# Mutating a minibinder against a plasmid maintenance system killer protein

The target is a plasmid maintenance system killer protein from the Parcubacteria group.

Target sequence: MEISFKNEKLKKLCEDYHDLSREYGNKQAEKIMQRIRELQAFENLYDASKLPQLKLHPLKGNYSGCFAVNLIQPYRMIFEPLNGAVADYTTITKIKIIEPRTDYH

Starting binder sequence: MRRRARRRRLRAAAHVVIQQFMDQFNAIKRRAYARGGPGYKEEIRLVDEIELFILKLFAKILRRLQ

The two are predicted to dock like this:
Amino acid sequence: MEISFKNEKLKKLCEDYHDLSREYGNKQAEKIMQRIRELQAFENLYDASKLPQLKLHPLKGNYSGCFAVNLIQPYRMIFEPLNGAVADYTTITKIKIIEPRTDYH
Amino acid sequence: MRRRARRRRLRAAAHVVIQQFMDQFNAIKRRAYARGGPGYKEEIRLVDEIELFILKLFAKILRRLQ
Repeated sequence: MEISFKNEKLKKLCEDYHDLSREYGNKQAEKIMQRIRELQAFENLYDASKLPQLKLHPLKGNYSGCFAVNLIQPYRMIFEPLNGAVADYTTITKIKIIEPRTDYH
Repeated sequence: MRRRARRRRLRAAAHVVIQQFMDQFNAIKRRAYARGGPGYKEEIRLVDEIELFILKLFAKILRRLQ
């Protein structure tokens, strides 16, 4: 999928393993980068949802319209679709990373 | 059907193989980062390129196994 970020600062953070590791620790940084590569590699959200490790699911409340994937527990990565319909994952081909790592509840 | 069961087994095996590759690439990146010095950033960039290529291939294989 086409991957974008909430802002340029977040994009640069997620592109630099050293900076990301300094922010979140080595293991979480590795997982964050792996999830971004996985999401980037699949053509649409439906195909990405087939990776059981992601635990891909839609969010409610303040993040309604967004999705989460698992990192190292209890942390999640949050992103929003930039195109398509939330009810049809095959139509979602562009996403924006909102939270590279958060403890969403 | 035997065909559906075979496809499920192949998908499960593909997931295991992919995670093994990711673990090895992460180990290579950790060593490059810890070593530092000239060329470590290029080594990390090369590993990232290989990683994305393998994941794209895996995505195509999984789609064919659905």

All structures and binding effects described here are computational predictions, and none was measured experimentally.

## Step 1: M22Q

M22, in the binder's first helix, rests against the target's Q34. Replacing it with glutamine is predicted to make binding no different. Q22 keeps that contact and hydrogen bonds to the target's Q34 and E38, but the binder's Q19 loses its own bond to Q34. The gain and loss may cancel, and the starting design is retained.

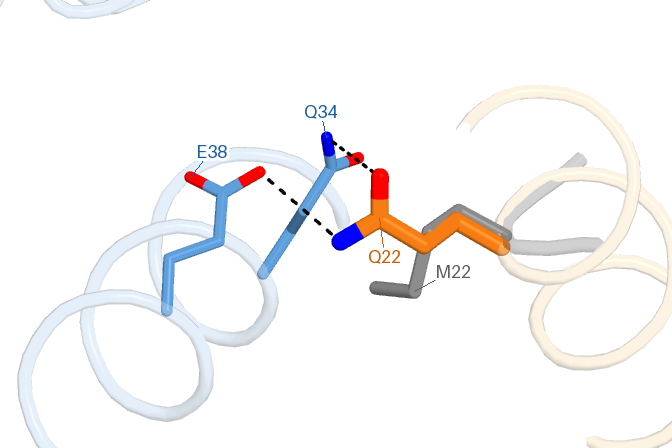
M22Q near the target's Q34 and E38, with the old side chain in gray, the new one in orange and target residues in blue. These views use one predicted model apiece and draw its polar contacts as dashes; only those that persist from model to model count as bonds in the text.

## Step 2: A59M

A59, in the binder's second helix, touches the target's F42. The longer methionine has essentially no effect on predicted binding. M59 reaches the target's D47 as well as F42, and the binder's L55 gains contact with the target's A41, but the binder's L62 loses F42. The extra bulk seems only to redistribute the packing, so alanine stays.

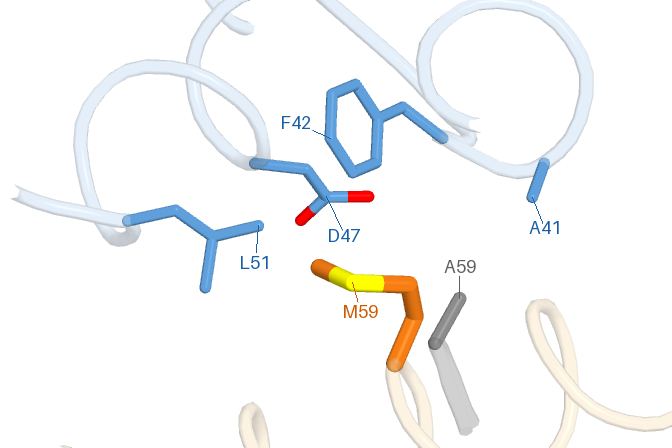
A59M with the target's A41, F42, D47 and L51.

## Step 3: L52Y

The binder's L52, in the second helix, lies against the target's Q40 and A41. If tyrosine is introduced here, binding to the target is expected to improve. Y52 touches the same residues, but its surroundings shift. The binder's L55 now meets A41, its K56 hydrogen bonds to the A41 backbone, and its N26 replaces Q19 in bonding to the target's Q34. The ring may help seat the helix against this patch. L52Y is carried forward.

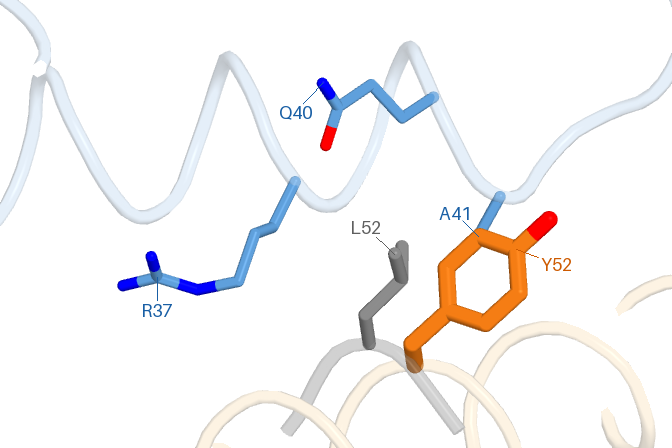
L52Y with the target's R37, Q40 and A41.

## Step 4: Q66D

Q66, the binder's last residue, lies beyond the second helix and touches the target's Y46. In the model, changing it to aspartate seems to enhance affinity. D66 keeps the contact, adds a hydrogen bond to Y46 and forms a salt bridge with the target's K50. These polar interactions may contribute, although chain ends are often mobile and their contacts are an uncertain explanation. Q66D joins the best design so far.

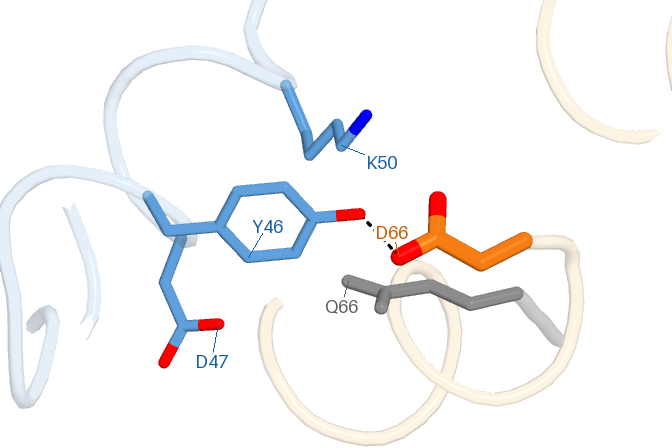
Q66D with the target's Y46, D47 and K50.

## Step 5: K29R

K29, in the binder's first helix, sits close to the target's R37, which is also positively charged. On this prediction, K29R would make binding stronger. The like charges remain close, but R29 now packs against R37. The flat guanidinium groups of arginines can stack despite their charge, which could explain the advantage over lysine. The mutation is kept.

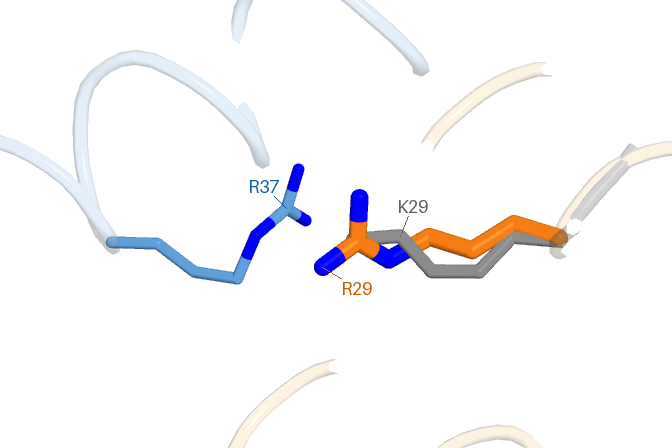
K29R beside the target's R37.

## Step 6: E51R

The binder's E51, in the second helix, lies along the target's R37 and forms a salt bridge with it. Reversing its charge with arginine makes predicted binding much weaker. R51 only grazes the target's Q34 and R37. The binder's N26 also loses a hydrogen bond to R37, and its M22 loses contact with the target's E38. Removing the charge partner of R37 probably unsettles this whole region, so E51 stays.

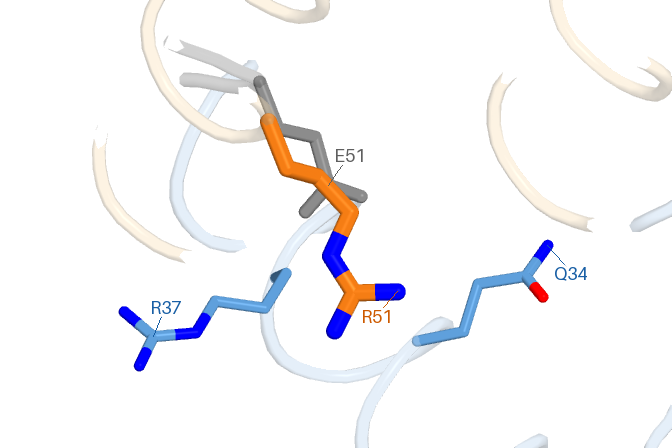
E51R with the target's Q34 and R37.

## Step 7: R63M

Near the end of the binder's second helix, R63 forms salt bridges with the target's E43 and D47. Methionine in its place weakens binding in the model. M63 still touches D47 but cannot pair with either charge. Farther away, the binder's Y33 loses the target's H18, and the binder's D48 loses its salt bridge to R37. This acidic patch appears to favor a positive partner, and R63 is retained.

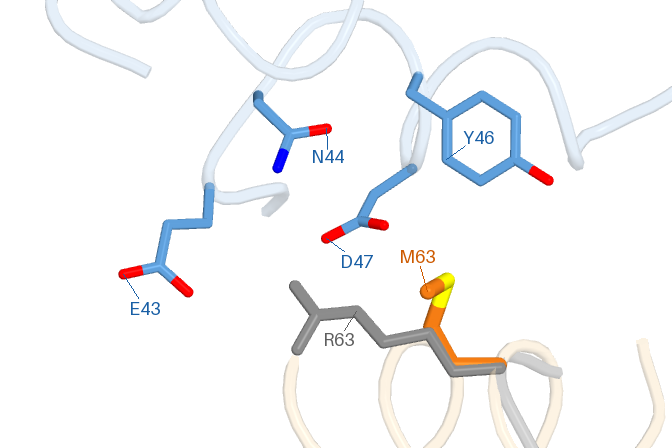
R63M with the target's E43, N44, Y46 and D47.

## Step 8: L55Y

L55, midway along the binder's second helix, nestles against the target's E38 and A41. If it becomes tyrosine, binding is predicted to weaken sharply. Y55 keeps both contacts and adds the target's F42, yet the binder's E51 no longer packs against R37 and its Y33 loses the target's H18. The ring may be too bulky for this site, disturbing the fit elsewhere. Leucine stays.

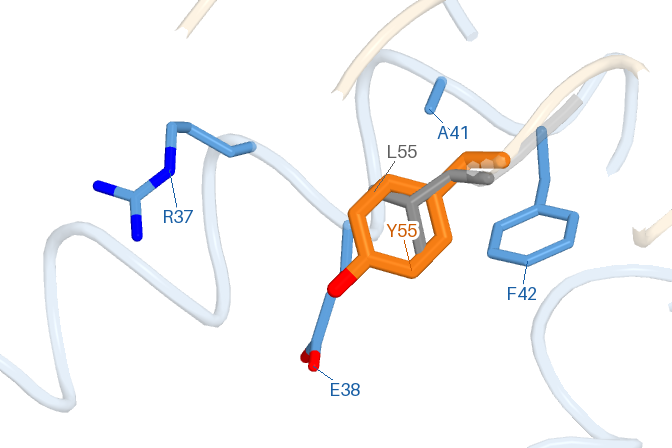
L55Y with the target's R37, E38, A41 and F42.

## Step 9: I18L

I18, in the binder's first helix, has no consistent contact with the target. Swapping it for leucine seems to enhance computed affinity. L18 only brushes the target's L51, so the contacts do not explain the gain. Leucine generally suits a helix better than the β-branched isoleucine, which might play a part. I18L is carried forward.

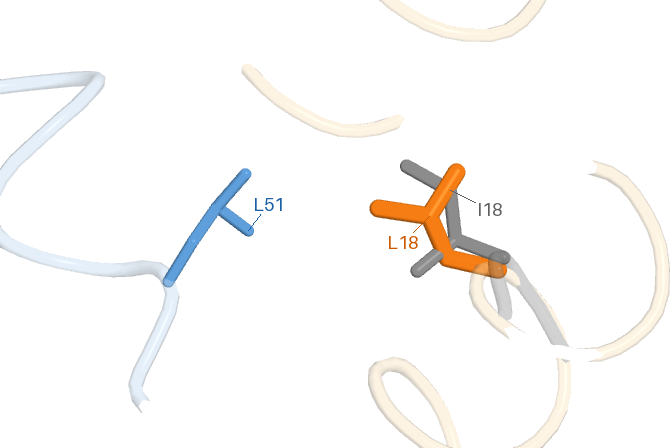
I18L near the target's L51.

## Step 10: L55F

This step replaces the binder's L55, still against the target's E38 and A41, with phenylalanine. On this prediction, L55F would make binding weaker. Like tyrosine, F55 reaches the target's F42 and costs the binder's E51 its packing against R37. The binder's M22 and K56 also stop packing against the target's Q34 and A41, respectively. The penalty is smaller than with tyrosine, but its persistence without the hydroxyl suggests that the ring itself fits poorly. L55 remains.

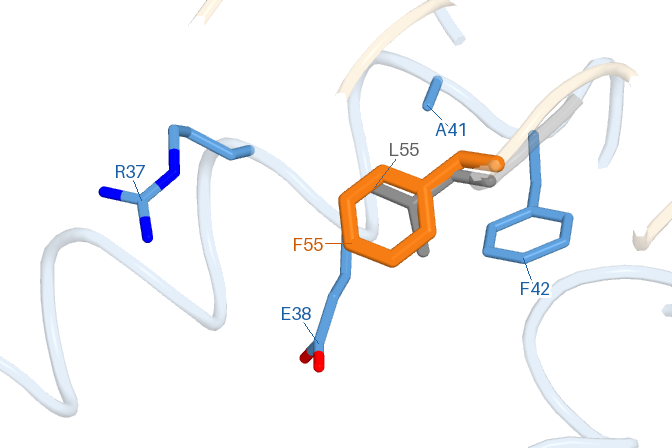
L55F with the target's R37, E38, A41 and F42.

## Step 11: E51A

Here the binder's E51, the salt-bridge partner of the target's R37, is trimmed to alanine. The mutation is predicted to make binding far weaker. A51 has no lasting contact with the target, and the binder's N26 and R29 lose their hydrogen bond and packing with R37. Alanine adds neither bulk nor positive charge, so losing the glutamate appears to be enough to do the damage. E51 is retained.

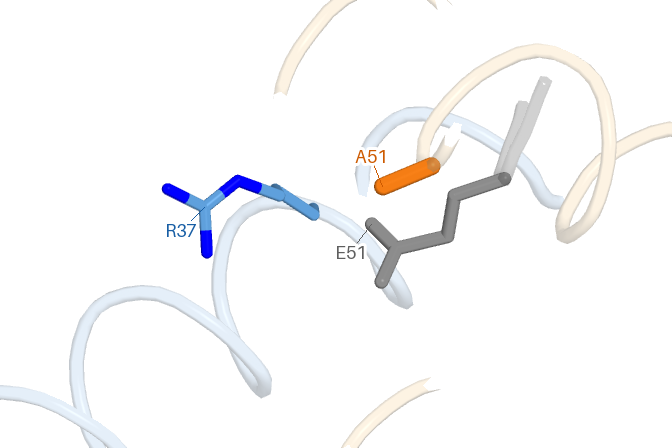
E51A beside the target's R37.

## Step 12: D48E

The binder's D48, one helical turn before E51, also forms a salt bridge with the target's R37. Lengthening it to glutamate weakens predicted binding. E48 keeps the salt bridge and adds packing against R37, so the contacts offer no clear reason. A longer side chain may simply be harder to accommodate among those already surrounding R37. Aspartate stays.

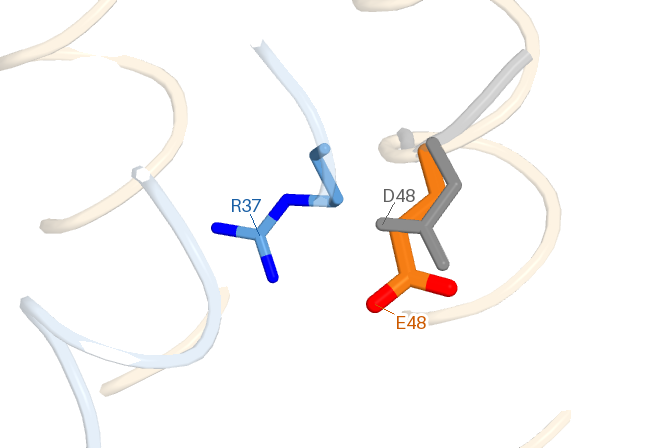
D48E beside the target's R37.

## Step 13: Q20G

Q20, in the binder's first helix, makes no regular contact with the target. If glycine is introduced here, binding is expected to stay about the same. G20 is likewise out of contact, consistent with a position outside the interface. Glycine tends to destabilize helices, though no cost shows in this result. The mutation is not adopted.

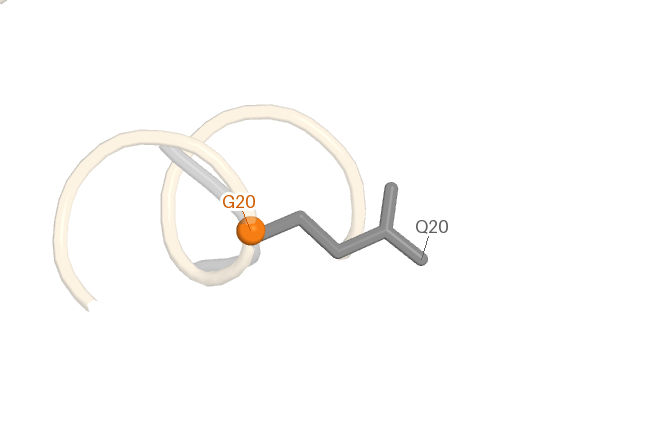
Q20G, with no target residue close enough to be drawn.

## Step 14: D66E

The binder's terminal D66 hydrogen bonds to the target's Y46 and pairs with its K50. Extending it to glutamate seems to leave modelled affinity intact. E66 keeps the hydrogen bond and lies against Y46, but the salt bridge is gone. That bridge may therefore be worth little, or the packing may compensate. D66 stays in the best design so far.

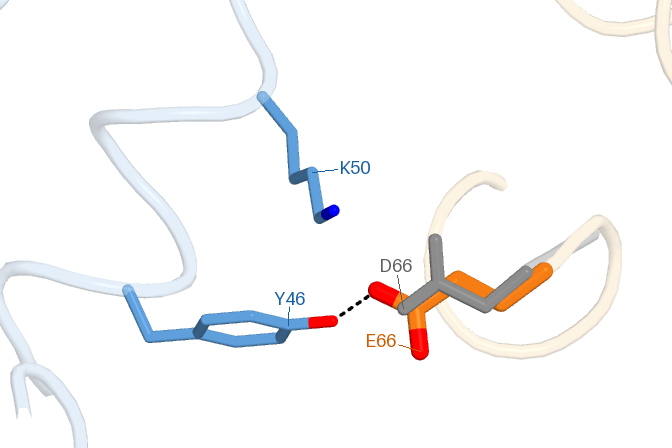
D66E with the target's Y46 and K50.

## Step 15: E51D and K56Y

Two residues in the binder's second helix change together. E51 packs against and pairs with the target's R37, while K56 touches the target's A41 and hydrogen bonds to its backbone. On this prediction, E51D with K56Y would make binding much weaker.

D51 retains the salt bridge without the packing, and Y56 loses the hydrogen bond and hardly reaches A41. A new salt bridge between the binder's K60 and the target's E43 does not make up the difference. Either mutation could be responsible, or both, and neither is kept.

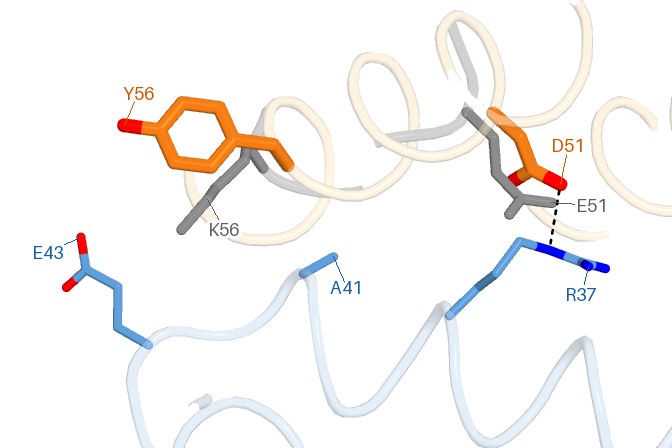
E51D and K56Y with the target's R37, A41 and E43.

## Step 16: H15V and Y40E

H15, in the binder's first helix, touches the target's L51 and P52 and hydrogen bonds to the backbone of its K50. The binder's Y40, in the second helix, only skims the target's H18. Together, H15V and Y40E are predicted to make binding stronger.

V15 keeps just the P52 contact, while E40 settles against H18 and hydrogen bonds to it. Valine is a reasonable nonpolar partner for proline, and glutamate can accept a hydrogen bond from histidine, but their contributions cannot be separated here. Both are carried forward.

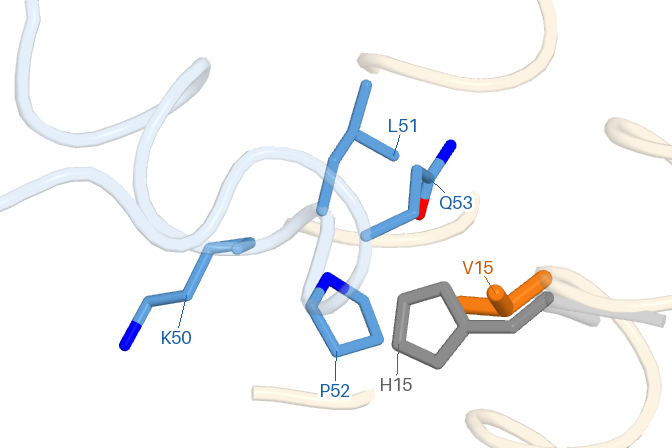
H15V, one of the two mutations in this step, with the target's K50, L51, P52 and Q53.

## Step 17: M22Q

In the best design so far, the binder's M22 rests against the target's Q34 and E38. Glutamine, tried in this new background, again has no appreciable effect on predicted binding. Q22 hydrogen bonds to the target's E38 and Q53, while the binder's L55 takes over from E51 in packing against R37. Hydrogen bonding and nonpolar packing seem to serve about equally well at position 22, and methionine stays.

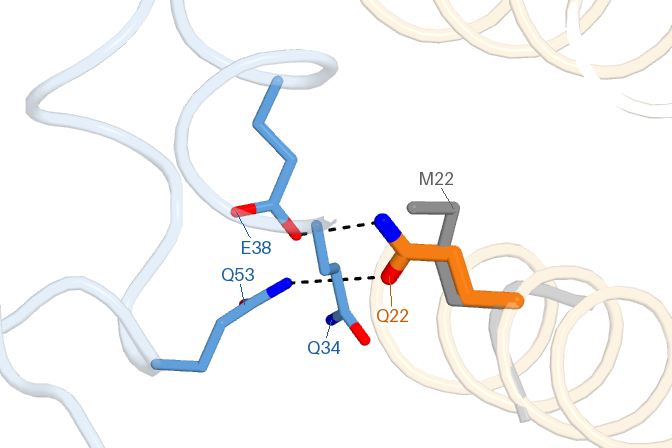
M22Q with the target's Q34, E38 and Q53.

## Step 18: D48N

By now, the binder's D48 makes only glancing contact with the target's R37. If the neutral, similarly sized asparagine is introduced, predicted binding will stay about the same. N48 lies against R37, while the binder's N26 loses its hydrogen bond to that residue. Together with D48E, this suggests that length may matter more than charge here, although the backgrounds differ. D48 is retained.

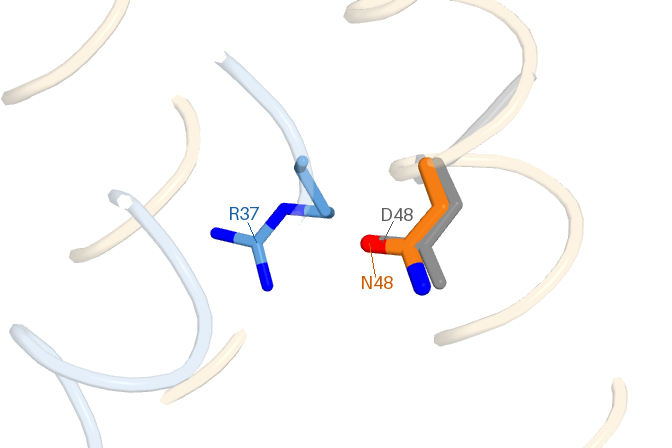
D48N beside the target's R37.

## Step 19: D66S

The binder's D66, bonded to the target's Y46 and paired with its K50, is changed to serine. D66S seems to leave predicted affinity intact, even though S66 makes no stable contact with the target. The terminal interactions thus look dispensable in this background, and they may not fully explain the earlier gain from Q66D. The mutation is not adopted.

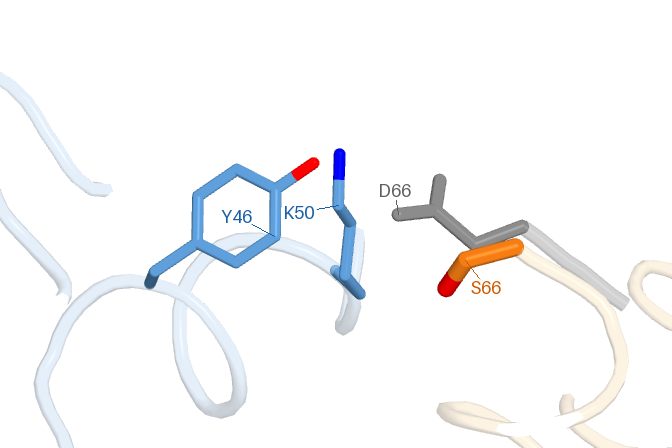
D66S with the target's Y46 and K50.

## The final design

The best design overall is the one from step 16, carrying H15V, I18L, K29R, Y40E, L52Y and Q66D. It is predicted to bind far better than the starting design, and its interface is modelled with confidence.

Final binder sequence: MRRRARRRRLRAAAVVVLQQFMDQFNAIRRRAYARGGPGEKEEIRLVDEIEYFILKLFAKILRRLD

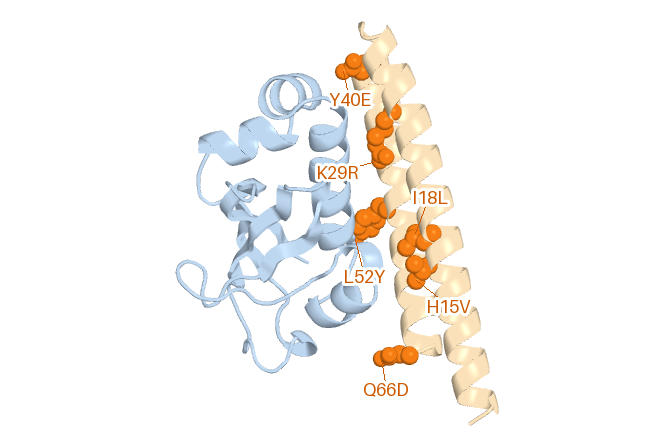
The whole final complex, with the target in pale blue, the binder in pale orange and side chains that differ from the start as orange spheres.

## What this target wants from a binder

The predictions favor an interface organized around the target's R37. Glutamate at binder position 51 supplies both a salt bridge and packing, and every design that replaced it fared far worse. Nearby, arginine is preferred to lysine at binder position 29, and N26 contributes a hydrogen bond. Binder position 48 does better with aspartate than with the longer glutamate, and it tolerates asparagine.

Against the target's E38, A41 and F42, the predictions favor leucine at binder position 55 and disfavor aromatic rings there. Tyrosine is favored one turn away at position 52, with K56 bonding to the A41 backbone and alanine sufficient at 59. The target's acidic E43 and D47 are better served by arginine at binder position 63 than by neutral methionine.

Toward the edges, the binder's V15 against the target's P52 and its E40 against the target's H18 are favored as a pair, and leucine is preferred to isoleucine at binder position 18. Binder positions 20 and 22 tolerate the changes tried, and position 66 accepts aspartate, glutamate or serine. The changes to avoid, on these predictions, are removing the charges at binder positions 51 and 63 and crowding position 55, even when the larger side chain touches more of the target.